User: The target is a DUF559 domain-containing protein from Salipiger: MRQSFFQTYDARILRQVPTPAEAQLWQALRRRQLGGAKFRRQAPVGPWLLPFVCARARLAVVLYDDATVRAEAQEMHSGLRARGWRVLWLAEDAVCADPAGALTTIEEALNND

The starting nanobody, numbered sequentially along its chain: EVQLVESGGGVVQPGGSLRLSCVASRILLSLYDMAWYRQTPGNQRDWLATIKFKGKTEYADSVKGRFTVSRDNAKNTVYLQMNSLRPEDTALYYCRDEDLRYWGQGTLVTVSS

Co-folded model of the target and the binder:
Amino acid sequence: MRQSFFQTYDARILRQVPTPAEAQLWQALRRRQLGGAKFRRQAPVGPWLLPFVCARARLAVVLYDDATVRAEAQEMHSGLRARGWRVLWLAEDAVCADPAGALTTIEEALNND
Amino acid sequence: EVQLVESGGGVVQPGGSLRLSCVASRILLSLYDMAWYRQTPGNQRDWLATIKFKGKTEYADSVKGRFTVSRDNAKNTVYLQMNSLRPEDTALYYCRDEDLRYWGQGTLVTVSS
């Protein structure tokens, strides 16, 4: 089932298996732990499977580990913006080095108006 | 904590020029639409210029032809070059991330004869 689901949405696939940074963030995002916000992991939006989304805030959180993926990230970012989503990009190394700072950044993005 | 830090404000004579800078922490500015606003006491912040993450620029009519927004990705910095300054340009100038809605603290520009 999971492989079939990812194949259905894999035209713009990011990572299928969580990185350590993604796993660490999920432990803090699940069950409404960050400001009461409901996050879903591995959520489809358009042709992309995104590591984390909060639908109420129209916020996607996406991690990157290499500046060379920037062109692909910009295409995905443009498509998500056209669909009404805000996208927060976090460097995986920064998340690992300062998980609390990453969560603060996410919470600030949720609350900004 | 995401910080947008503006600098380069100061006192200048009418007809003069200033270059404002906005440096970001914890987010990569090249992935976002960035904008400049200004505010006079008792008024709302007025939009001045936007640089889109793909590089396209847009300007308010009041500053078109005199102000130029640009970005240096290597320095994670957005600039506002202000030429032909007028006393009416006296204000507190802010940069803003238009996608994530972060504001800087502002830098004061005073244009006086």
């Amino acid at each position: 089932m999971r492989q079939s689901f990812f194949q259905t949405y894999d035209a713009r696939i990011l990572r299928q298996v969580p990185t350590p940074a993604e796993a660490q963030l999920w432990q803090a995002l699940r069950r409404r732990q960050l400001g009461g916000a409901k996050f879903r992991r591995q959520a489809p939006v358009g042709p992309w499977l995104l590591p984390f989304v909060c639908a109420r805030a129209r916020l996607a959180v996406v991690l990157y580990d290499d500046a060379t993926v920037r062109a692909e990230a910009q295409e995905m970012h443009s498509g998500l913006r056209a669909r009404g989503w805000r996208v927060l990009w976090l460097a995986e190394d920064a998340v690992c080095a300062d998980p609390a700072g990453a969560l603060t950044t996410i919470e600030e993005a949720l609350n900004n108006d | 904590e995401v910080q947008l830090v503006e600098s380069g404000g100061g006192v200048v004579q009418p007809g003069g020029s200033l270059r404002l800078s906005c440096v970001a922490s914890r987010i990569l500015l090249s992935l976002y639409d960035m904008a400049w606003y200004r505010q006079t006491p008792g008024n709302q912040r007025d939009w001045l210029a936007t640089i889109k993450f793909k590089g396209k620029t847009e300007y308010a009519d009041s500053v078109k032809g005199r102000f130029t927004v640009s970005r240096d990705n290597a320095k994670n910095t957005v600039y506002l070059q202000m030429n032909s300054l007028r006393p009416e340009d006296t204000a507190l100038y802010y940069c803003r991330d238009e996608d994530l809605r972060y504001w800087g603290q502002g830098t004061l520009v005073t244009v006086s004869s």

Expert: All structures and effects on binding here are computed estimates that no experiment has checked.

User: In the binder's CDR1, L28 grazes target Y64, while Y32 packs against target H77 and W89 and hydrogen-bonds to the W89 backbone. Is it true that L28K+Y32E would leave binding unaffected?

Expert: No, binding is predicted to drop. K28 lies against target Y64 and V69, but E32 only brushes V87 and W89. Losing the tyrosine's packing and hydrogen bond may be the cost, though the substitutions are not separated. The starting design remains the incumbent.

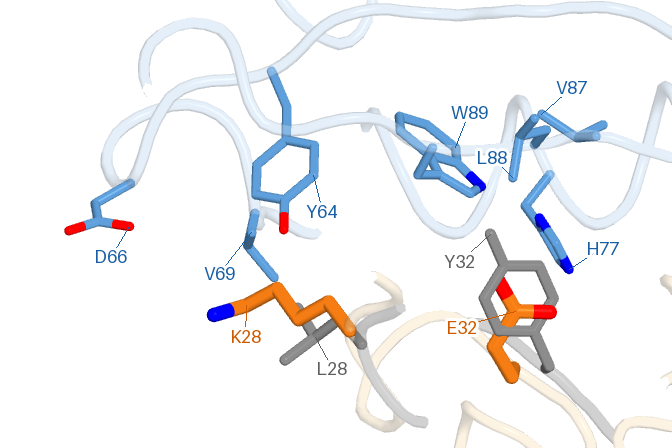
Binder Y32E and L28K near target Y64, H77 and W89, with old side chains gray, new ones orange and target residues blue. These views use one predicted model apiece and draw its polar contacts as dashes; the description keeps to bonds found in a majority of the models.

User: Binder L31 in CDR1 touches target W89, and its backbone bonds to H77. Binder E98 in CDR3 has no stable contact. Assess whether L31F+E98D damages binding.

Expert: It doesn't; predicted binding improves, and this variant becomes the incumbent. F31 keeps those contacts and adds target Y64 and R70, while binder D98 makes no lasting contact. The larger ring plausibly fills this partly aromatic patch better, but E98D may contribute.

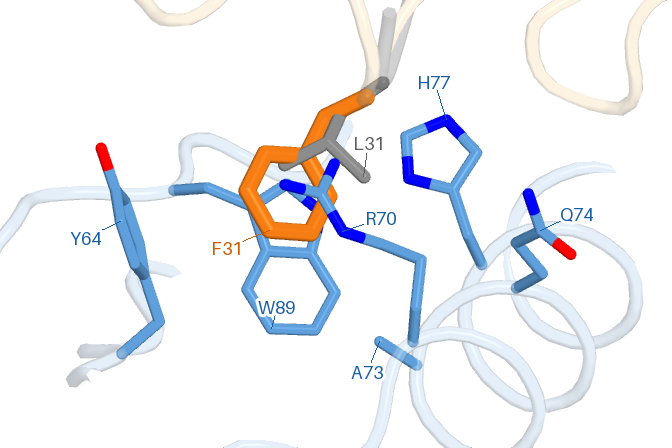
Binder L31F beside target Y64, R70, H77 and W89.

User: Binder F53 in CDR2 rests on target Q74, H77 and S78, and F31 on Y64, R70 and W89. With F31L+F53Y, would the binder hold on more firmly?

Expert: No, less firmly in the prediction. Y53 hydrogen-bonds to target S78 and reaches R81 but leaves Q74, while L31 trades Y64 and R70 for V69. The new bond may not repay the lost ring at 31. The incumbent stays.

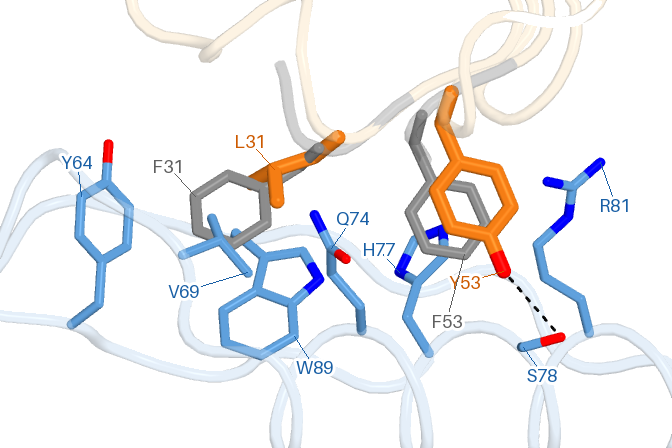
Binder F53Y and F31L with target Y64, Q74, S78 and W89.

User: Binder L28 packs on target Y64, and Y32 now bonds to the backbone of both V87 and W89. My colleague thinks L28V+Y32N binds more poorly than the incumbent. Is that so?

Expert: The prediction agrees with your colleague, so neither substitution is kept. V28 touches target Y64 and W89, but N32 scarcely meets H77 and V87. Asparagine seems too short to reach the strand's backbone as tyrosine does.

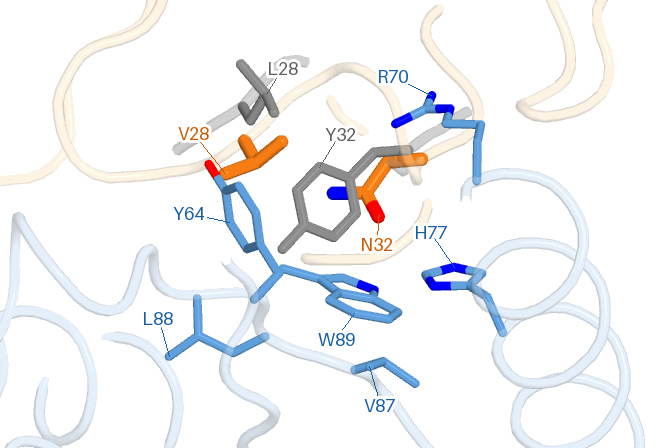
Binder Y32N and L28V near target Y64, H77, V87 and W89.

User: What would you expect from Y32L+F53I, which replaces the binder ring on target H77 and W89 and the one on Q74, H77 and S78?

Expert: Expect weaker binding, leaving the incumbent in place. L32 only grazes target V87, and I53 retains Q74 and H77 but loses S78. Leucine has no hydroxyl for the backbone bonds, so hydrophobicity alone may not suffice at 32, although F53I could share the blame.

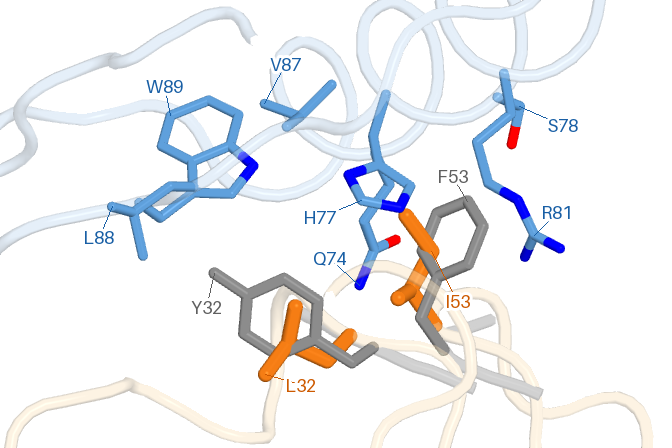
Binder F53I and Y32L with target Q74, H77, S78 and V87.

User: Binder D99 in CDR3 forms a salt bridge with target R81, and L28 sits against Y64. Does L28F+D99T enhance binding?

Expert: No, it sharply reduces predicted binding and is discarded. The model cannot place this binder reliably, so there are no new contacts to read. Threonine cannot form the salt bridge and phenylalanine might crowd position 28, but both explanations are conjecture.

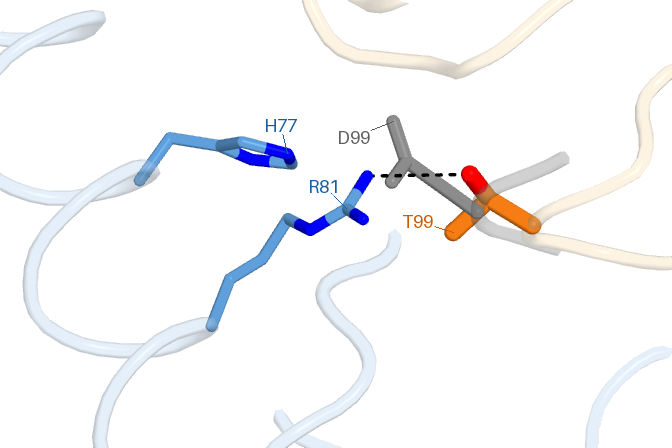
Binder D99T with target H77 and R81.

User: Binder K52 in CDR2 has no persistent target contact, and D99 pairs with target R81. Would K52G+D99E leave binding unaffected?

Expert: No, binding is predicted to rise, making this the incumbent. E99 hydrogen-bonds to target H77 and the V87 backbone and packs against H77, R81 and R86. Its extra methylene probably lets it span helix and strand. G52 makes no stable contact, but an indirect effect remains possible.

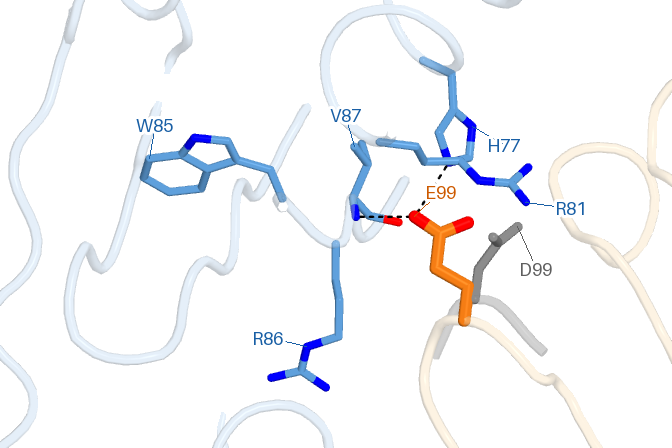
Binder D99E among target H77, R81, R86 and V87.

User: Binder S30 in CDR1 hydrogen-bonds to target R70. Binder R101 in CDR3 touches target N112 and pairs with D113, but lies near the positive R86. Is S30I+R101G damaging?

Expert: It isn't; modelled binding improves, and both substitutions carry forward. I30 packs against target R70 and its backbone bonds to Q74, while the G101 backbone bonds to N112. Added packing, relief of repulsion from R86, or both may outweigh the lost salt bridge.

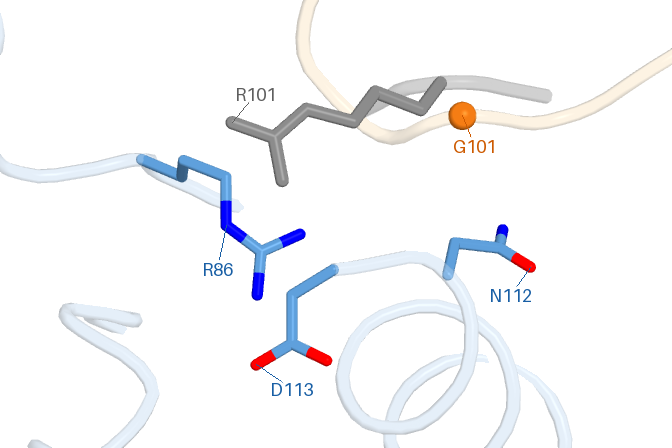
Binder R101G near target R86, N112 and D113.

User: Binder F53 covers target Q74, H77, S78 and R81. Binder Y102 in CDR3 lies on target E108 and A109 and bonds to the T105 backbone. Would F53N+Y102V give a firmer hold?

Expert: No, the computed hold is weaker, and the incumbent stands. N53 has only a backbone bond to target Q74, and V102 has no lasting contact. Each ring covers a helix surface that a smaller side chain apparently cannot, though their shares of the loss are unknown.

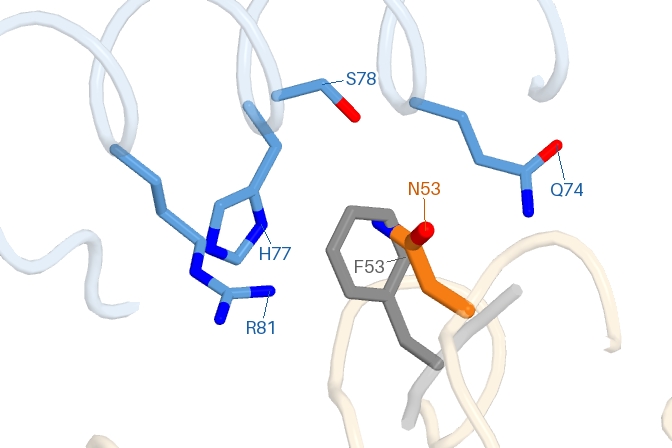
Binder F53N facing target Q74, H77, S78 and R81.

User: Binder K54 in CDR2 just brushes target S78. Is my colleague right that K54L binds more poorly than the incumbent?

Expert: No, predicted binding is comparable, and K54 stays. L54 only skims target Q74 and S78. The position seems too peripheral for this swap of charge for hydrophobicity to matter.

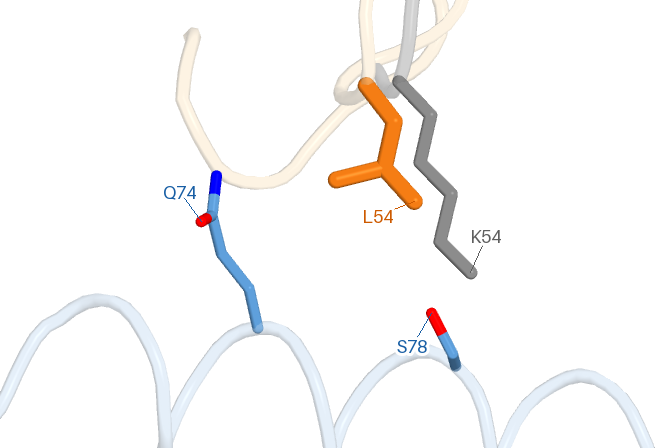
Binder K54L near target Q74 and S78.

User: Binder Y32 packs on target H77 and bonds to the V87 and W89 backbone. What would you expect from Y32N alone?

Expert: Expect much weaker binding, so Y32 stays. N32 hydrogen-bonds to target H77 but loses the strand, and binder I30 loses its bond to Q74. This single substitution isolates the tyrosine's importance: its ring likely rests on the helix while holding the hydroxyl within reach of the strand.

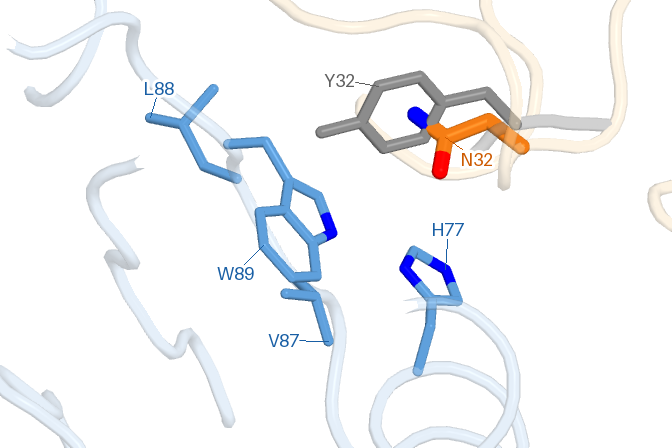
Binder Y32N with target H77, V87 and W89.

User: Binder F31 contacts target A73, Q74 and W89, with a backbone bond to H77, while Y102 lies along T105, E108 and A109. Does F31P+Y102R enhance binding?

Expert: No, predicted binding falls steeply, and the incumbent is unchanged. No trustworthy arrangement of the complex emerges. Proline may distort CDR1 and arginine may cover the helix poorly, but the cause cannot be assigned.

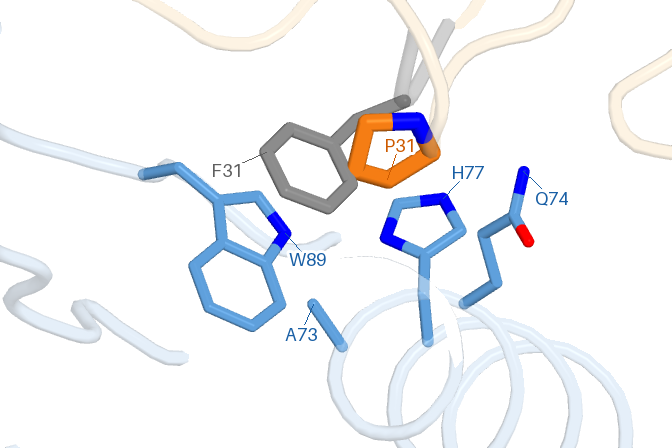
Binder F31P with target A73, Q74, H77 and W89.

User: Binder Y102 packs on target E108 and A109 and bonds to the T105 backbone. Is it true that Y102W makes no difference?

Expert: No, binding is predicted to rise, and this variant takes over as incumbent. W102 spreads across target T105, E108 and A109 and hydrogen-bonds to E108. Nearby, binder L100 gains packing on target R86 and V87. The broader indole, with its NH donor, probably suits this helix face better.

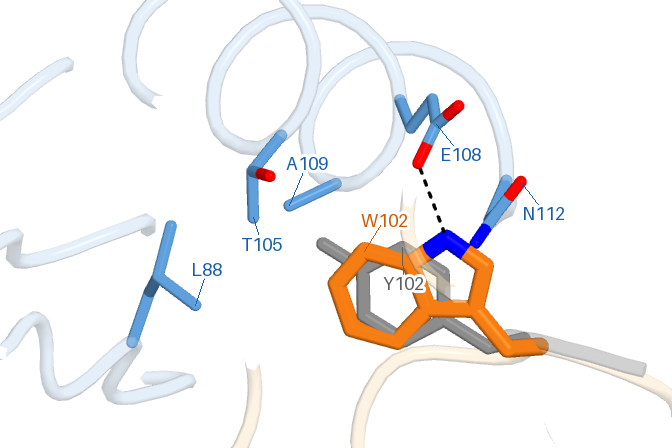
Binder Y102W against target T105, E108 and A109.

User: Binder L100 in CDR3 lies on target R86, V87 and L88, and L28 on Y64. Assess whether L28I+L100E harms binding.

Expert: It does; predicted binding suffers badly, and both leucines stay. I28 extends its contacts to target W89, L90 and A91, and E100 forms a salt bridge with R86. Yet the packing at 100 disappears, binder F53 leaves target Q74, and W102 loses its bond to E108. A charge may suit this largely nonpolar spot poorly, or CDR1 may shift unfavorably.

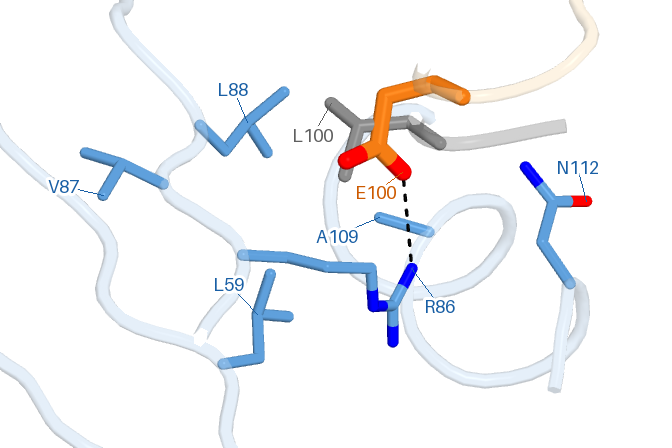
Binder L100E near target R86, V87 and L88.

User: Binder E99 now bonds to target H77 and pairs with R81, and W102 covers T105, E108 and A109. Would reverting them, E99D+W102Y, make the grip firmer?

Expert: No, it is predicted to loosen, so the incumbent holds. D99 keeps the salt bridge but loses target H77. Y102 bonds to the T105 backbone instead of E108, and binder L100 slips off R86 and V87. Undoing the tryptophan gain could explain the drop, so the cost of E99D itself is uncertain.

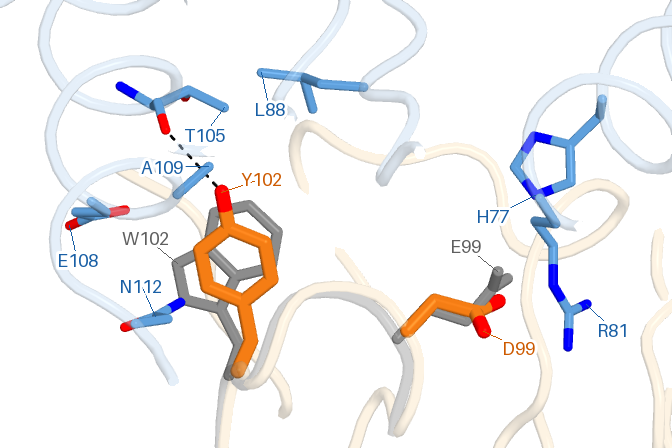
Binder W102Y and E99D with target H77, R81, T105 and E108.

User: Binder F31 packs against target Y64, A73 and W89, and E99 engages H77 and R81. My colleague suspects F31S+E99N binds more poorly. Does it?

Expert: Yes, far more poorly by prediction, and it is set aside. S31 keeps target W89 and the backbone bond to H77 but loses Y64 and A73. N99 touches R81 without a salt bridge, and binder Y32 loses its bond to target V87. Lost bulk and lost charge could both contribute.

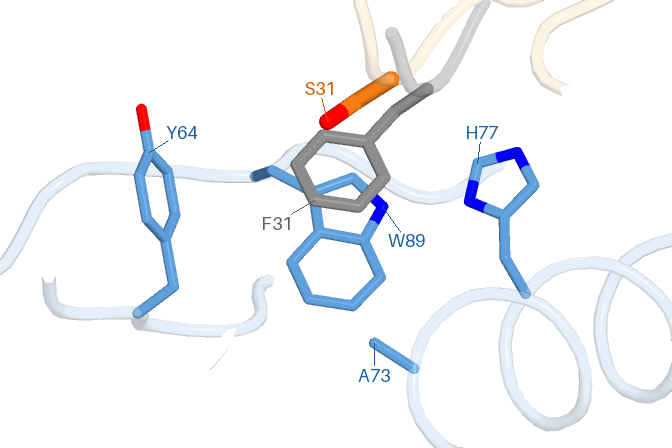
Binder F31S with target Y64, A73, H77 and W89.

User: Binder D33 in CDR1 forms a salt bridge with target R81, and L100 packs on R86, V87 and L88. What should I expect from D33I+L100F?

Expert: Expect much weaker binding; the incumbent remains. I33 hardly touches target R81, although binder D98 now pairs with it. F100 additionally reaches target L59 and A109, while binder W102 loses E108 and A109. The ring may displace the tryptophan, and removing D33 may add to the loss.

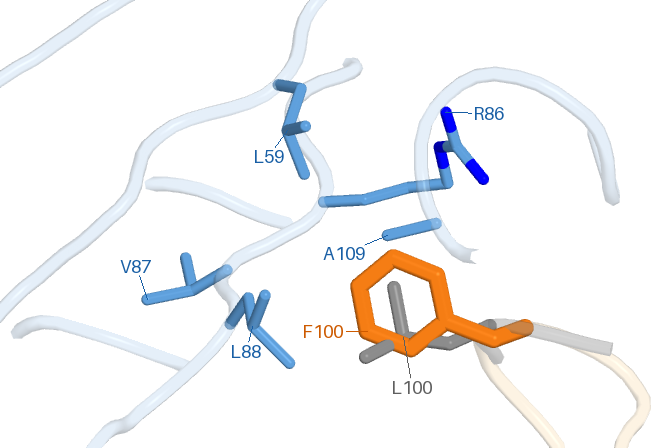
Binder L100F among target L59, R86, L88 and A109.

User: Which design is best overall?

Expert: The Y102W incumbent, which carries S30I+L31F+K52G+E98D+D99E+R101G+Y102W. It is predicted to bind far better than the start, with a confidently modelled interface.

Its sequence is: EVQLVESGGGVVQPGGSLRLSCVASRILLIFYDMAWYRQTPGNQRDWLATIGFKGKTEYADSVKGRFTVSRDNAKNTVYLQMNSLRPEDTALYYCRDDELGWWGQGTLVTVSS

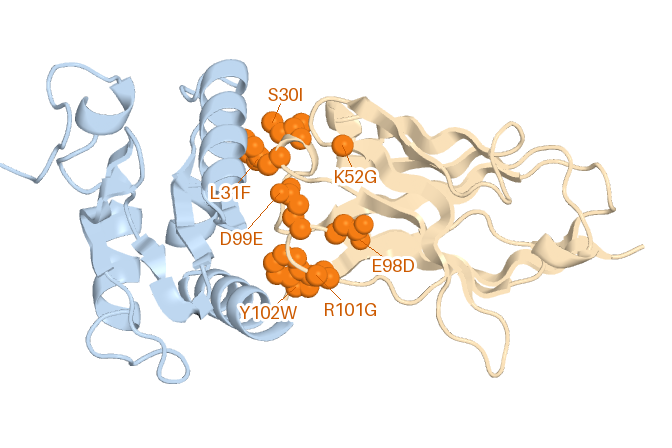
The final complex, with the target pale blue, the binder pale orange and side chains that differ from the start as orange spheres.

User: What does this target want from a binder?

Expert: The predictions favor aromatic side chains on its helices and adjoining strand. The clearest cases are binder Y32, linking target H77 to the V87 and W89 backbone, and W102, covering target T105, E108 and A109. Evidence from paired substitutions also supports binder F31 against target Y64, A73 and W89, F53 along the helix from Q74 to R81, and a medium-sized hydrophobe, L100, over R86, V87 and L88.

Around target R81 they favor acids, binder D33 and E99, with glutamate also reaching H77. Binder I30 and G101 are favored as a pair, while position 54 tolerates lysine or leucine.

The predictions argue against shrinking the aromatic residues or neutralizing those acids. They also disfavor the variants with proline at binder position 31, or glutamate or phenylalanine at 100. Avoid chasing a new contact that costs established ones nearby.